The target was a bacterial anti-sigma factor antagonist. The site considered was a surface of helices and adjoining loops, bearing a mixture of hydrophobic, polar and charged side chains.

Target sequence: MENKLKVKVSLIDDKICVLTIFGELTIFSNDFDLFVKEVNAYMKMGIFRFILDLTNLNYIDSSGIGVIIRLATNASKHNTKIITICNNAQVLRIFSVSNIDKILKFVKSVNEGLEFYNNDQGVSQ

The binder was an antibody Fv with a heavy chain (HC) and a light chain (LC), each numbered sequentially.

Starting design: VH: QVQLKESGPGLVAPSQSLSITCTVSGFPVSAYYVSWIRQPPGKGLEWLGVITGGGSTYYNSAFLSRLSISKDNSKSQVFLKMNSLQTDDTAIYYCVRFIIIGLDVWGAGTTVTVSS VL: DVLMTQTPLSLPVSLGDQASISCRSSQSLADGFGDLRLEWYLQKPGQSPQLLIYKGSNRASGVPDRFSGSGSGTDFTLKINRVEAEDLGLYYCFQASSRGATFGGGTKLEIK

The two are predicted to dock like this:
């Protein structure tokens, strides 16, 4: 089903986590709680560089926004931002209404996100 | 201001269908959830279902076979349809905005009476 | 489905009393971050319900500090330190998750 939540995870150089998210990221998504636990586990391991590939995300609710805010807050503690790939007009409207677009860094591809982090001097304090 | 207003038929005969329209203002229905909740006379609140901003629907399992929620984003309207009404479907029906902290804005409700 | 059991069904009080309302869930309401997905609502006579408490213990905007929520896992309590006339009505606990959403059966707070 195109609305079913599916998440692919790639860890690059033990430093950068690429999350590719499909379907809907909502409180009612079947695997939402598992996704939240996995994200939290990466943050507890010290990962703070996340690339969110939302190319195939069809909808996000306030619960999904809350996950992104947690990721962004964690990145901000390390003087960097989370990277987002999104061109879906509805999802971008939701980001705008929620004012989350101001705390995200938007790029066109995963490679651009990797280049951002390779040039970034984010320092854990 | 965020507002929701229900408009329903008032009186419905048993075995017929119920249609209620929720008209919203102050937020885009394409970005927020709208939930339907009812309250039978002298009884508690009963969650019926929800429609997401993306148009996905989730229903209380007790109502799956006879309940349908839909919307028209351009008209800022959400619709409830319930088939095969019986007298115990008599209730106040609410539409409610559902966000991360909960059911934050409630309509005033519309009373539906199922009687011969 | 998540079952929500609320007690007592009726709670008669005198003004100024402390009141305590219990809610129990059939499954843990903690999310993957440890936040509690439990809300309390008040329905005053003749009105639509209004949000009082979210995430188990956070007061909604405009809710007086005499209201407090507590609990963990499957057991939750709403306390009213000094009941006022405006606090009378029906109280409901509520949860929502991938398994659907559920209200407790309600507690009527009323004058003795």
């Amino acid at each position: 089903m195109e609305n079913k939540l599916k998440v692919k995870v790639s860890l690059i150089d033990d430093k950068i986590c690429v999350l590719t998210i499909f379907g809907e990221l909502t409180i009612f998504s079947n695997d939402f709680d598992l996704f939240v636990k996995e994200v939290n586990a990466y943050m507890k391991m010290g990962i703070f560089r996340f690339i969110l590939d939302l190319t195939n995300l069809n909808y996000i609710d306030s619960s999904g926004i809350g996950v992104i805010i947690r990721l962004a807050t964690n990145a901000s503690k390390h003087n960097t931002k989370i990277i987002t790939i999104c061109n879906n007009a509805q999802v971008l409207r939701i980001f705008s209404v929620s004012n989350i677009d101001k705390i995200l860094k938007f790029v066109k591809s995963v490679n651009e996100g990797l280049e951002f982090y390779n040039n970034d001097q984010g320092v854990s304090q | 201001q965020v507002q929701l207003k229900e408009s329903g038929p008032g009186l419905v005969a048993p075995s017929q269908s119920l249609s209620i329209t929720c008209t919203v203002s102050g937020f885009p229905v394409s970005a927020y959830y709208v939930s339907w909740i009812r309250q039978p006379p002298g009884k508690g609140l009963e969650w019926l279902g929800v429609i997401t901003g993306g148009g996905s629907t989730y229903y209380n399992s007790a109502f799956l076979s006879r309940l349908s929620i839909s919307k028209d984003n351009s008209k800022s309207q959400v619709f409830l349809k319930m088939n095969s009404l019986q007298t115990d479907d008599t209730a106040i029906y609410y539409c409610v905005r559902f966000i991360i902290i909960g059911l934050d804005v409630w309509g005033a409700g519309t009373t539906v009476t199922v009687s011969s | 489905d998540v079952l929500m059991t609320q007690t007592p069904l009726s709670l008669p009080v005198s003004l100024g009393d402390q009141a305590s309302i219990s809610c129990r869930s059939s499954q843990s309401l903690a999310d993957g971050f440890g936040d509690l997905r439990l809300e309390w609502y008040l329905q005053k006579p003749g009105q639509s319900p209004q949000l009082l408490i979210y995430k188990g213990s956070n007061r909604a905007s405009g809710v007086p500090d005499r209201f407090s929520g507590s609990g963990s896992g499957t057991d939750f309590t709403l306390k009213i330190n000094r009941v006022e006339a405006e606090d009378l009505g029906l109280y409901y606990c509520f949860q929502a998750s991938s398994r659907g959403a559920t209200f407790g059966g309600g507690t009527k707070l009323e004058i003795k």

All structures and binding effects described here were computed, and none was measured in the laboratory. Each mutant was made from, and compared with, the best design up to that point, called the working design.

## Mutant 1: HC V50E

With HC V50E, the antibody was predicted to bind less well. The change put a carboxylate in place of a small hydrophobic side chain in CDR-H2. Neither the starting design nor the mutant could be placed reliably on the target, so no contact could account for the decline.

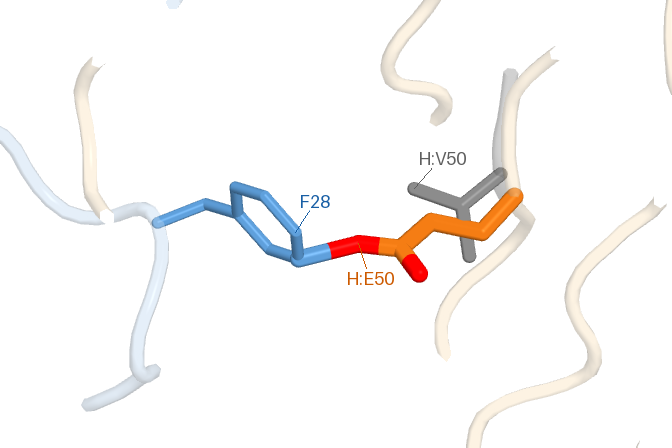
HC V50E is shown with target Phe28, with the old side chain in gray, the new one in orange and the target in blue. Dashes in these pictures mark polar contacts in a single prediction; the text goes by what most predictions agree on, which may be fewer bonds.

## Mutant 2: HC G54V and I100H

HC G54V with I100H was inferior to the working design in predicted binding. Valine restricted a flexible CDR-H2 position, and histidine made CDR-H3 more polar. The binding mode remained uncertain, and the two effects could not be separated.

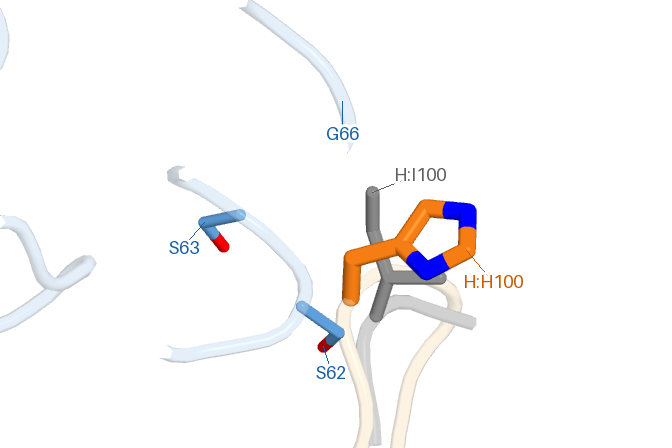
HC I100H is shown with target Ser62, Ser63 and Gly66.

## Mutant 3: LC R37A

In the LC R37A mutant, modelled binding was weaker. Alanine removed a long, positively charged side chain from CDR-L1, but without a dependable model of the complex, no lost interaction could be identified.

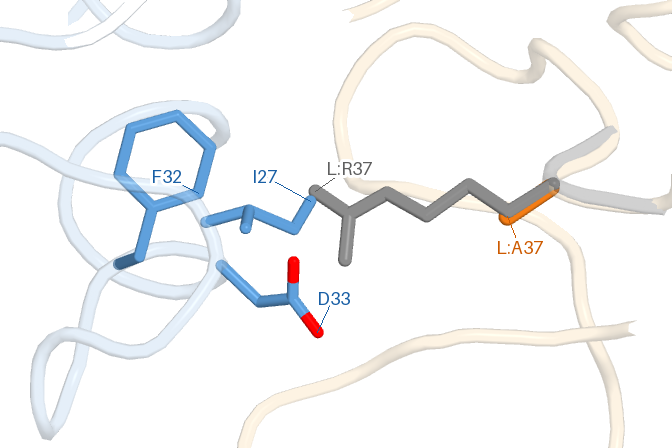
LC R37A is shown with target Ile27, Phe32 and Asp33.

## Mutant 4: LC R37Y

The LC R37Y mutant was expected to engage the target less strongly than the working design. An aromatic ring preserved bulk without the charge, yet again gave no settled binding mode. The starting design was retained.

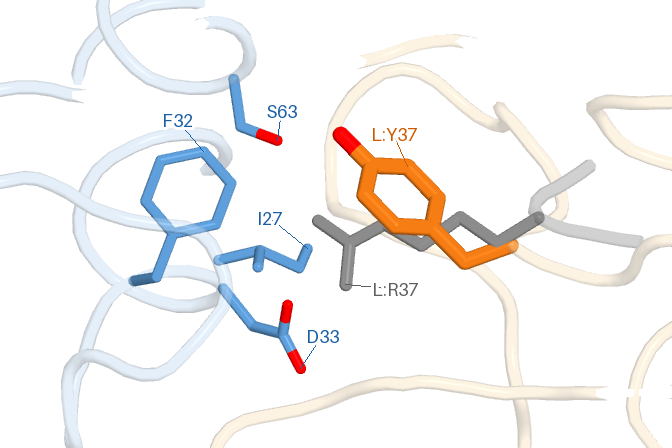
LC R37Y is shown with target Ile27, Phe32, Asp33 and Ser63.

## Mutant 5: HC A31L and I100Q

The antibody carrying HC A31L and I100Q outperformed the working design in predicted binding, and a well-defined complex emerged. In CDR-H1, Leu31 lay against target Arg93, Ile94 and Val97, while its backbone hydrogen-bonded to target Tyr59. In CDR-H3, Gln100 rested on target Ser62 and Ser63, with a backbone hydrogen bond to Ser62.

Leucine plausibly covered a hydrophobic helical patch beyond the reach of alanine, and glutamine suited its polar neighbors, although neither change was tested alone. Both were carried forward.

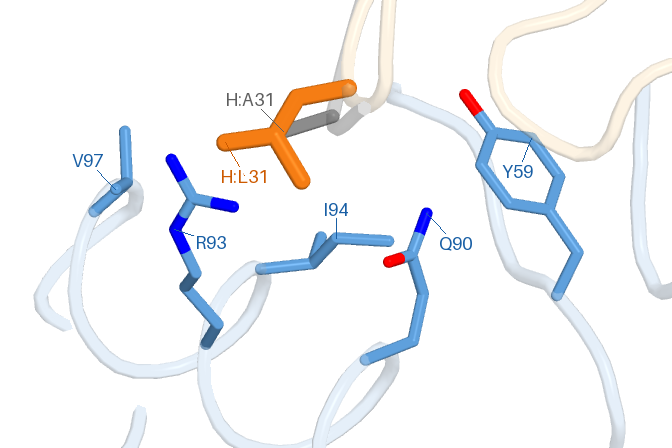
HC A31L is shown with target Tyr59, Gln90, Arg93, Ile94 and Val97.

## Mutant 6: HC P28E and S56D

Predicted affinity with HC P28E and S56D was essentially unchanged. In CDR-H1, Pro28 had made no persistent contact, whereas Glu28 formed a salt bridge with target Arg93. In CDR-H2, Ser56 had hydrogen-bonded to target Asn3 and Glu24. Asp56 kept the bond to Asn3 but brought a negative charge close to Glu24. Attraction and repulsion may have cancelled, and neither change was kept.

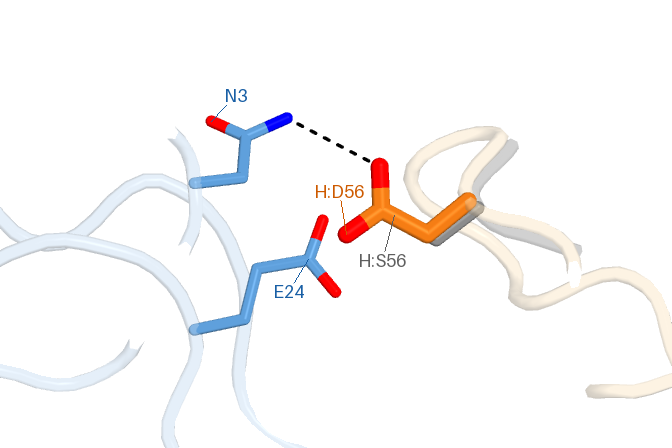
HC S56D is shown with target Asn3 and Glu24.

## Mutant 7: HC Y33H

Given HC Y33H, the antibody was predicted to bind far better. Tyr33 of CDR-H1 had contacted target Thr26, Phe28, Tyr59 and Asp61, hydrogen-bonding to Thr26 and Asp61. His33 touched the same residues and kept the bond to Asp61, but not that to Thr26.

Elsewhere, HC Thr52 gained a hydrogen bond to target Glu24. HC Trp47 and LC Ser98 lost contact with target Phe28, and the HC Gly53 backbone lost its bond to target Tyr59. The smaller polar ring may have fitted more comfortably beside the aspartate, although the contacts alone did not explain so large a gain. This mutant became the working design.

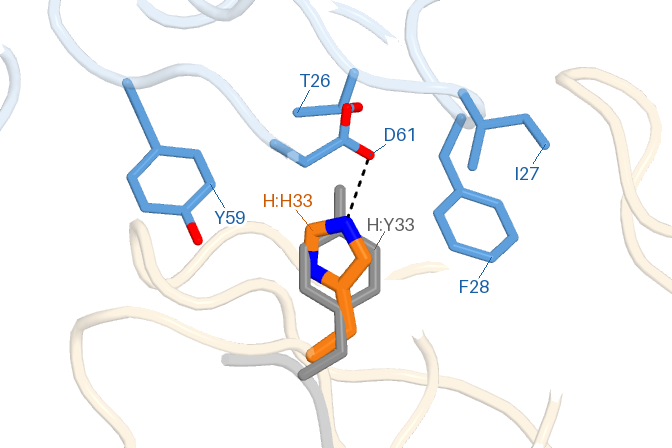
HC Y33H is shown with target Thr26, Ile27, Phe28, Tyr59 and Asp61.

## Mutant 8: HC I99L and Q100I

In predicted binding, HC I99L with Q100I was on par with the working design. Leu99, like Ile99, only grazed target Ser62. Ile100 reproduced the packing and backbone hydrogen bond of Gln100, while HC Ser56 lost its bond to target Asn3. The glutamine side chain therefore seemed dispensable in this background. The changes were not adopted.

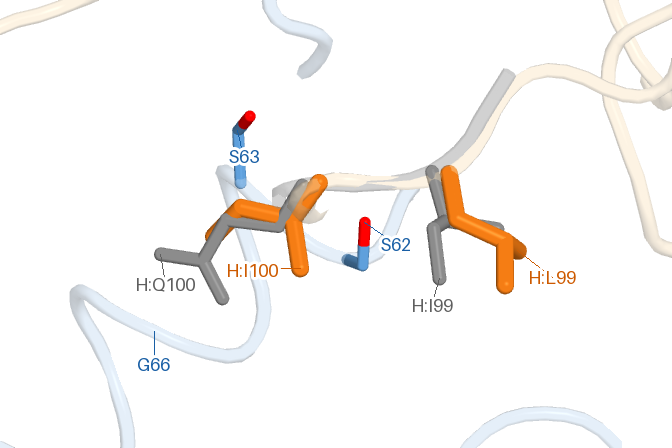
HC Q100I and I99L are shown with target Ser62, Ser63 and Gly66.

## Mutant 9: HC H33S and G54F

In the mutant combining HC H33S and G54F, computed binding was weaker. Ser33 gave up the histidine's packing and its bond to target Asp61, retaining only a faint contact with Tyr59. Gly54 had scarcely reached the target, whereas Phe54 lay against its Asn3, Glu24, Asn58 and Tyr59. HC Trp47 and Thr52 also gained packing, on target Phe28 and Tyr59 respectively. These additions apparently did not compensate for the missing ring, although Phe54 might itself have been unfavorable.

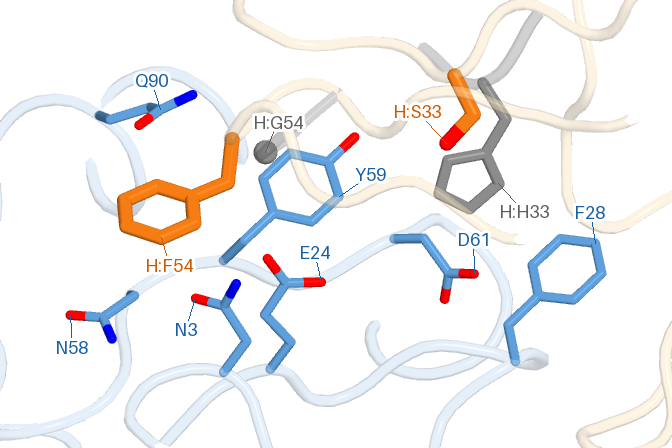
HC G54F and H33S are shown with target residues including Glu24, Phe28, Tyr59 and Asp61.

## Mutant 10: HC T52H and LC G32S

The mutant with HC T52H and LC G32S was predicted to engage the target less strongly. In CDR-H2, His52 preserved the threonine's hydrogen bond to target Glu24 and added packing on Glu24 and Tyr59. In CDR-L1, Ser32 kept the backbone bond to target Asn40 and newly touched Val36 and Lys37.

HC Trp47 gained contact with target Phe28, and HC Gly53 a backbone bond to target Tyr59, but HC His33 lost contact with Phe28. The larger residues may have shifted the fit unfavorably despite their added contacts.

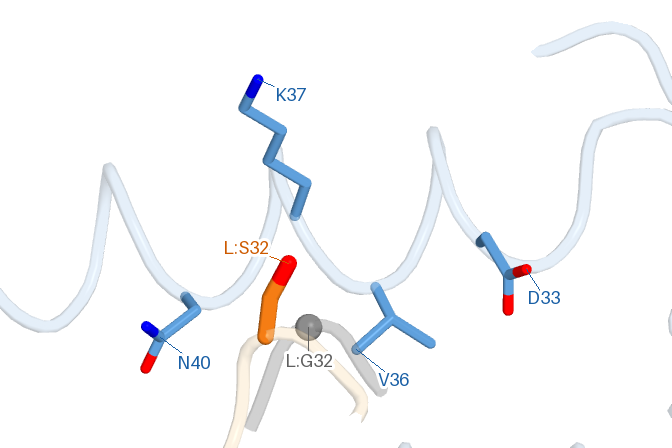
LC G32S is shown with target Asp33, Val36, Lys37 and Asn40.

## Mutant 11: HC G53N and S56T

The antibody carrying HC G53N and S56T underperformed the working design in modelled binding. Gly53 had lightly touched target Tyr59 and Gln90, whereas Asn53 hydrogen-bonded to the backbone of target Ile60. Thr56 kept the serine's bond to target Glu24 but not to Asn3. LC Ser98 regained contact with target Phe28, while HC Leu31 lost its backbone bond to target Tyr59. A side chain at position 53 may have displaced neighboring CDR-H1, though its effect was not isolated.

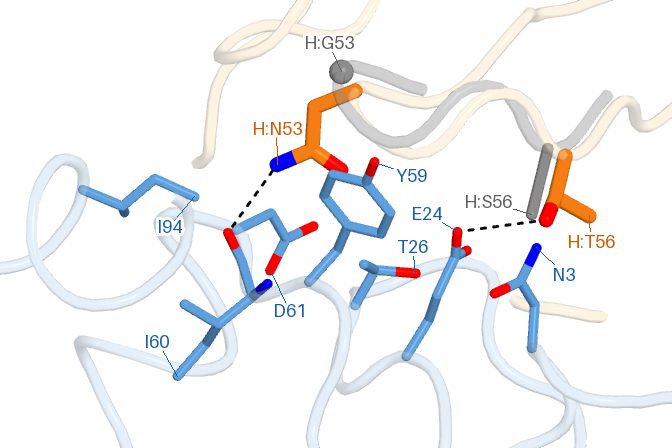
HC G53N and S56T are shown with target residues including Asn3, Glu24, Tyr59 and Ile60.

## Mutant 12: HC G53D and F98I

Predicted affinity with HC G53D and F98I fell sharply, and the antibody could no longer be placed with confidence. Phe98 of CDR-H3 had packed against target Phe28, an aromatic pairing that isoleucine could not reproduce. Aspartate added bulk and charge where glycine had approached target Tyr59. Either change, or both, could have been responsible.

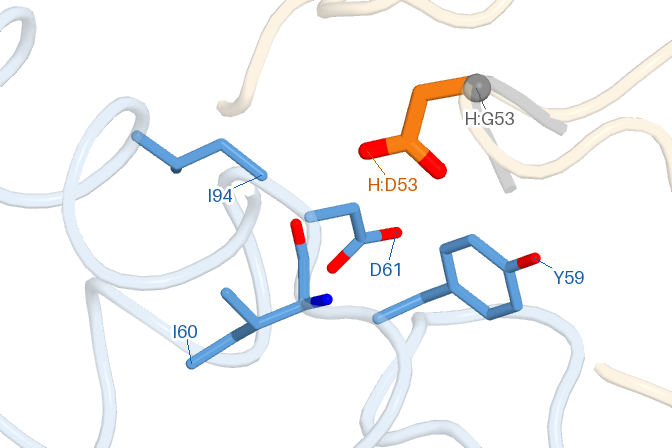
HC G53D is shown with target Tyr59, Ile60, Asp61 and Ile94.

## Mutant 13: HC Y58R and LC R37L

With HC Y58R and LC R37L, the antibody was predicted to bind about as well as before. In CDR-H2, Arg58 exchanged the tyrosine's packing on target Phe28 for a hydrogen bond to that residue's backbone. LC Arg37 had packed on target Ile27 and Phe32 and formed a salt bridge with Asp33, whereas Leu37 merely brushed Ile27. HC Gln100 also lost contact with target Ser63. Either these losses mattered little or Arg58 offset them. The working design was retained.

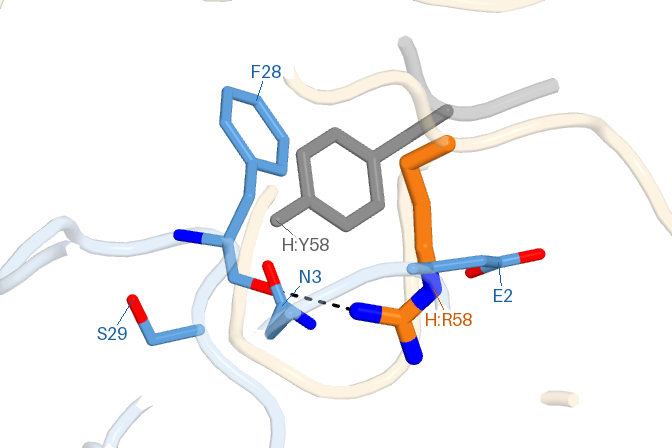
HC Y58R is shown with target Glu2, Asn3, Phe28 and Ser29.

## Mutant 14: HC I99E

HC I99E made the antibody superior to the working design in predicted binding. Glu99 of CDR-H3, like the isoleucine before it, made only marginal contact with target Ser62, so the contacts did not explain the gain. The change was kept.

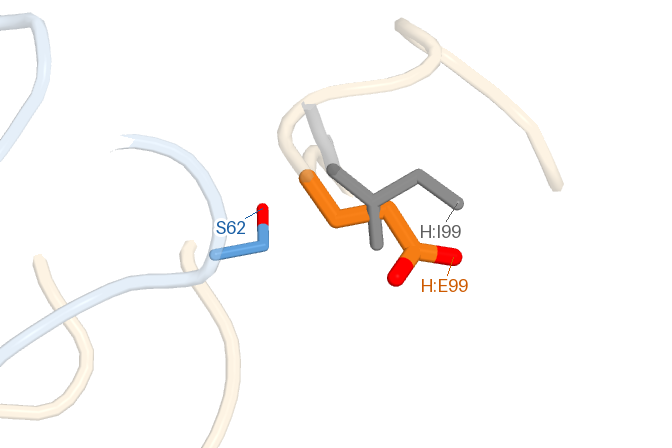
HC I99E is shown with target Ser62.

## Final design

Mutant 14 was the best overall, carrying HC A31L, Y33H, I99E and I100Q. It had a confidently modelled interface and was predicted to bind far better than the starting design.

Final sequence: VH: QVQLKESGPGLVAPSQSLSITCTVSGFPVSLYHVSWIRQPPGKGLEWLGVITGGGSTYYNSAFLSRLSISKDNSKSQVFLKMNSLQTDDTAIYYCVRFEQIGLDVWGAGTTVTVSS VL: DVLMTQTPLSLPVSLGDQASISCRSSQSLADGFGDLRLEWYLQKPGQSPQLLIYKGSNRASGVPDRFSGSGSGTDFTLKINRVEAEDLGLYYCFQASSRGATFGGGTKLEIK

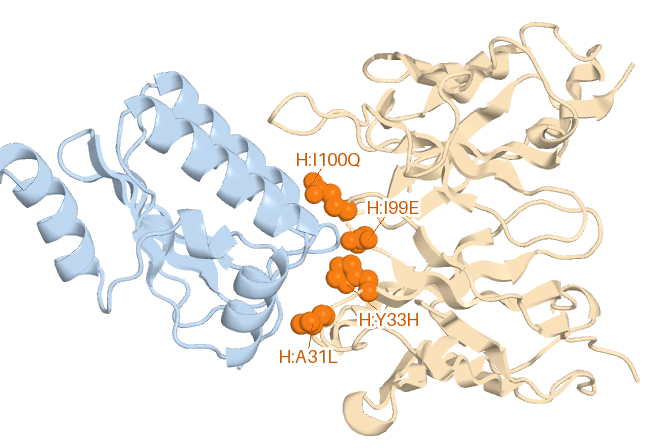
The whole final complex is shown with the target in pale blue, the antibody in pale orange and the side chains that differ from the start as orange spheres.

## What the predictions favored

The predictions favored enclosing target Phe28 with aromatic and small hydrophobic side chains, here HC His33, Val50, Tyr58 and Phe98 and LC Ala96. At HC 33, a compact ring able to hydrogen-bond to target Asp61 was strongly preferred to tyrosine. Leucine at HC 31 suited the patch at target Arg93 and Ile94, and small hydroxyl side chains at HC 52 and 56 complemented target Glu24. HC 100 accepted glutamine or isoleucine, bonding through its backbone, while glutamate was preferred to isoleucine at HC 99.

In the light chain, Phe33 covered a helical surface including target Val36, Met43 and Val67, and Asp35 paired with target Arg70, though neither was varied. LC Arg37 paired with target Asp33, but was not shown to be essential.

Changes to avoid, on these predictions, were glutamate at HC 50 and alanine or tyrosine at LC 37, each tested only in the starting design. Paired changes also argued, less directly, against removing the rings at HC 33 and 98, enlarging HC 52 or LC 32, replacing the glycines at HC 53 and 54, or placing an acid beside target Glu24.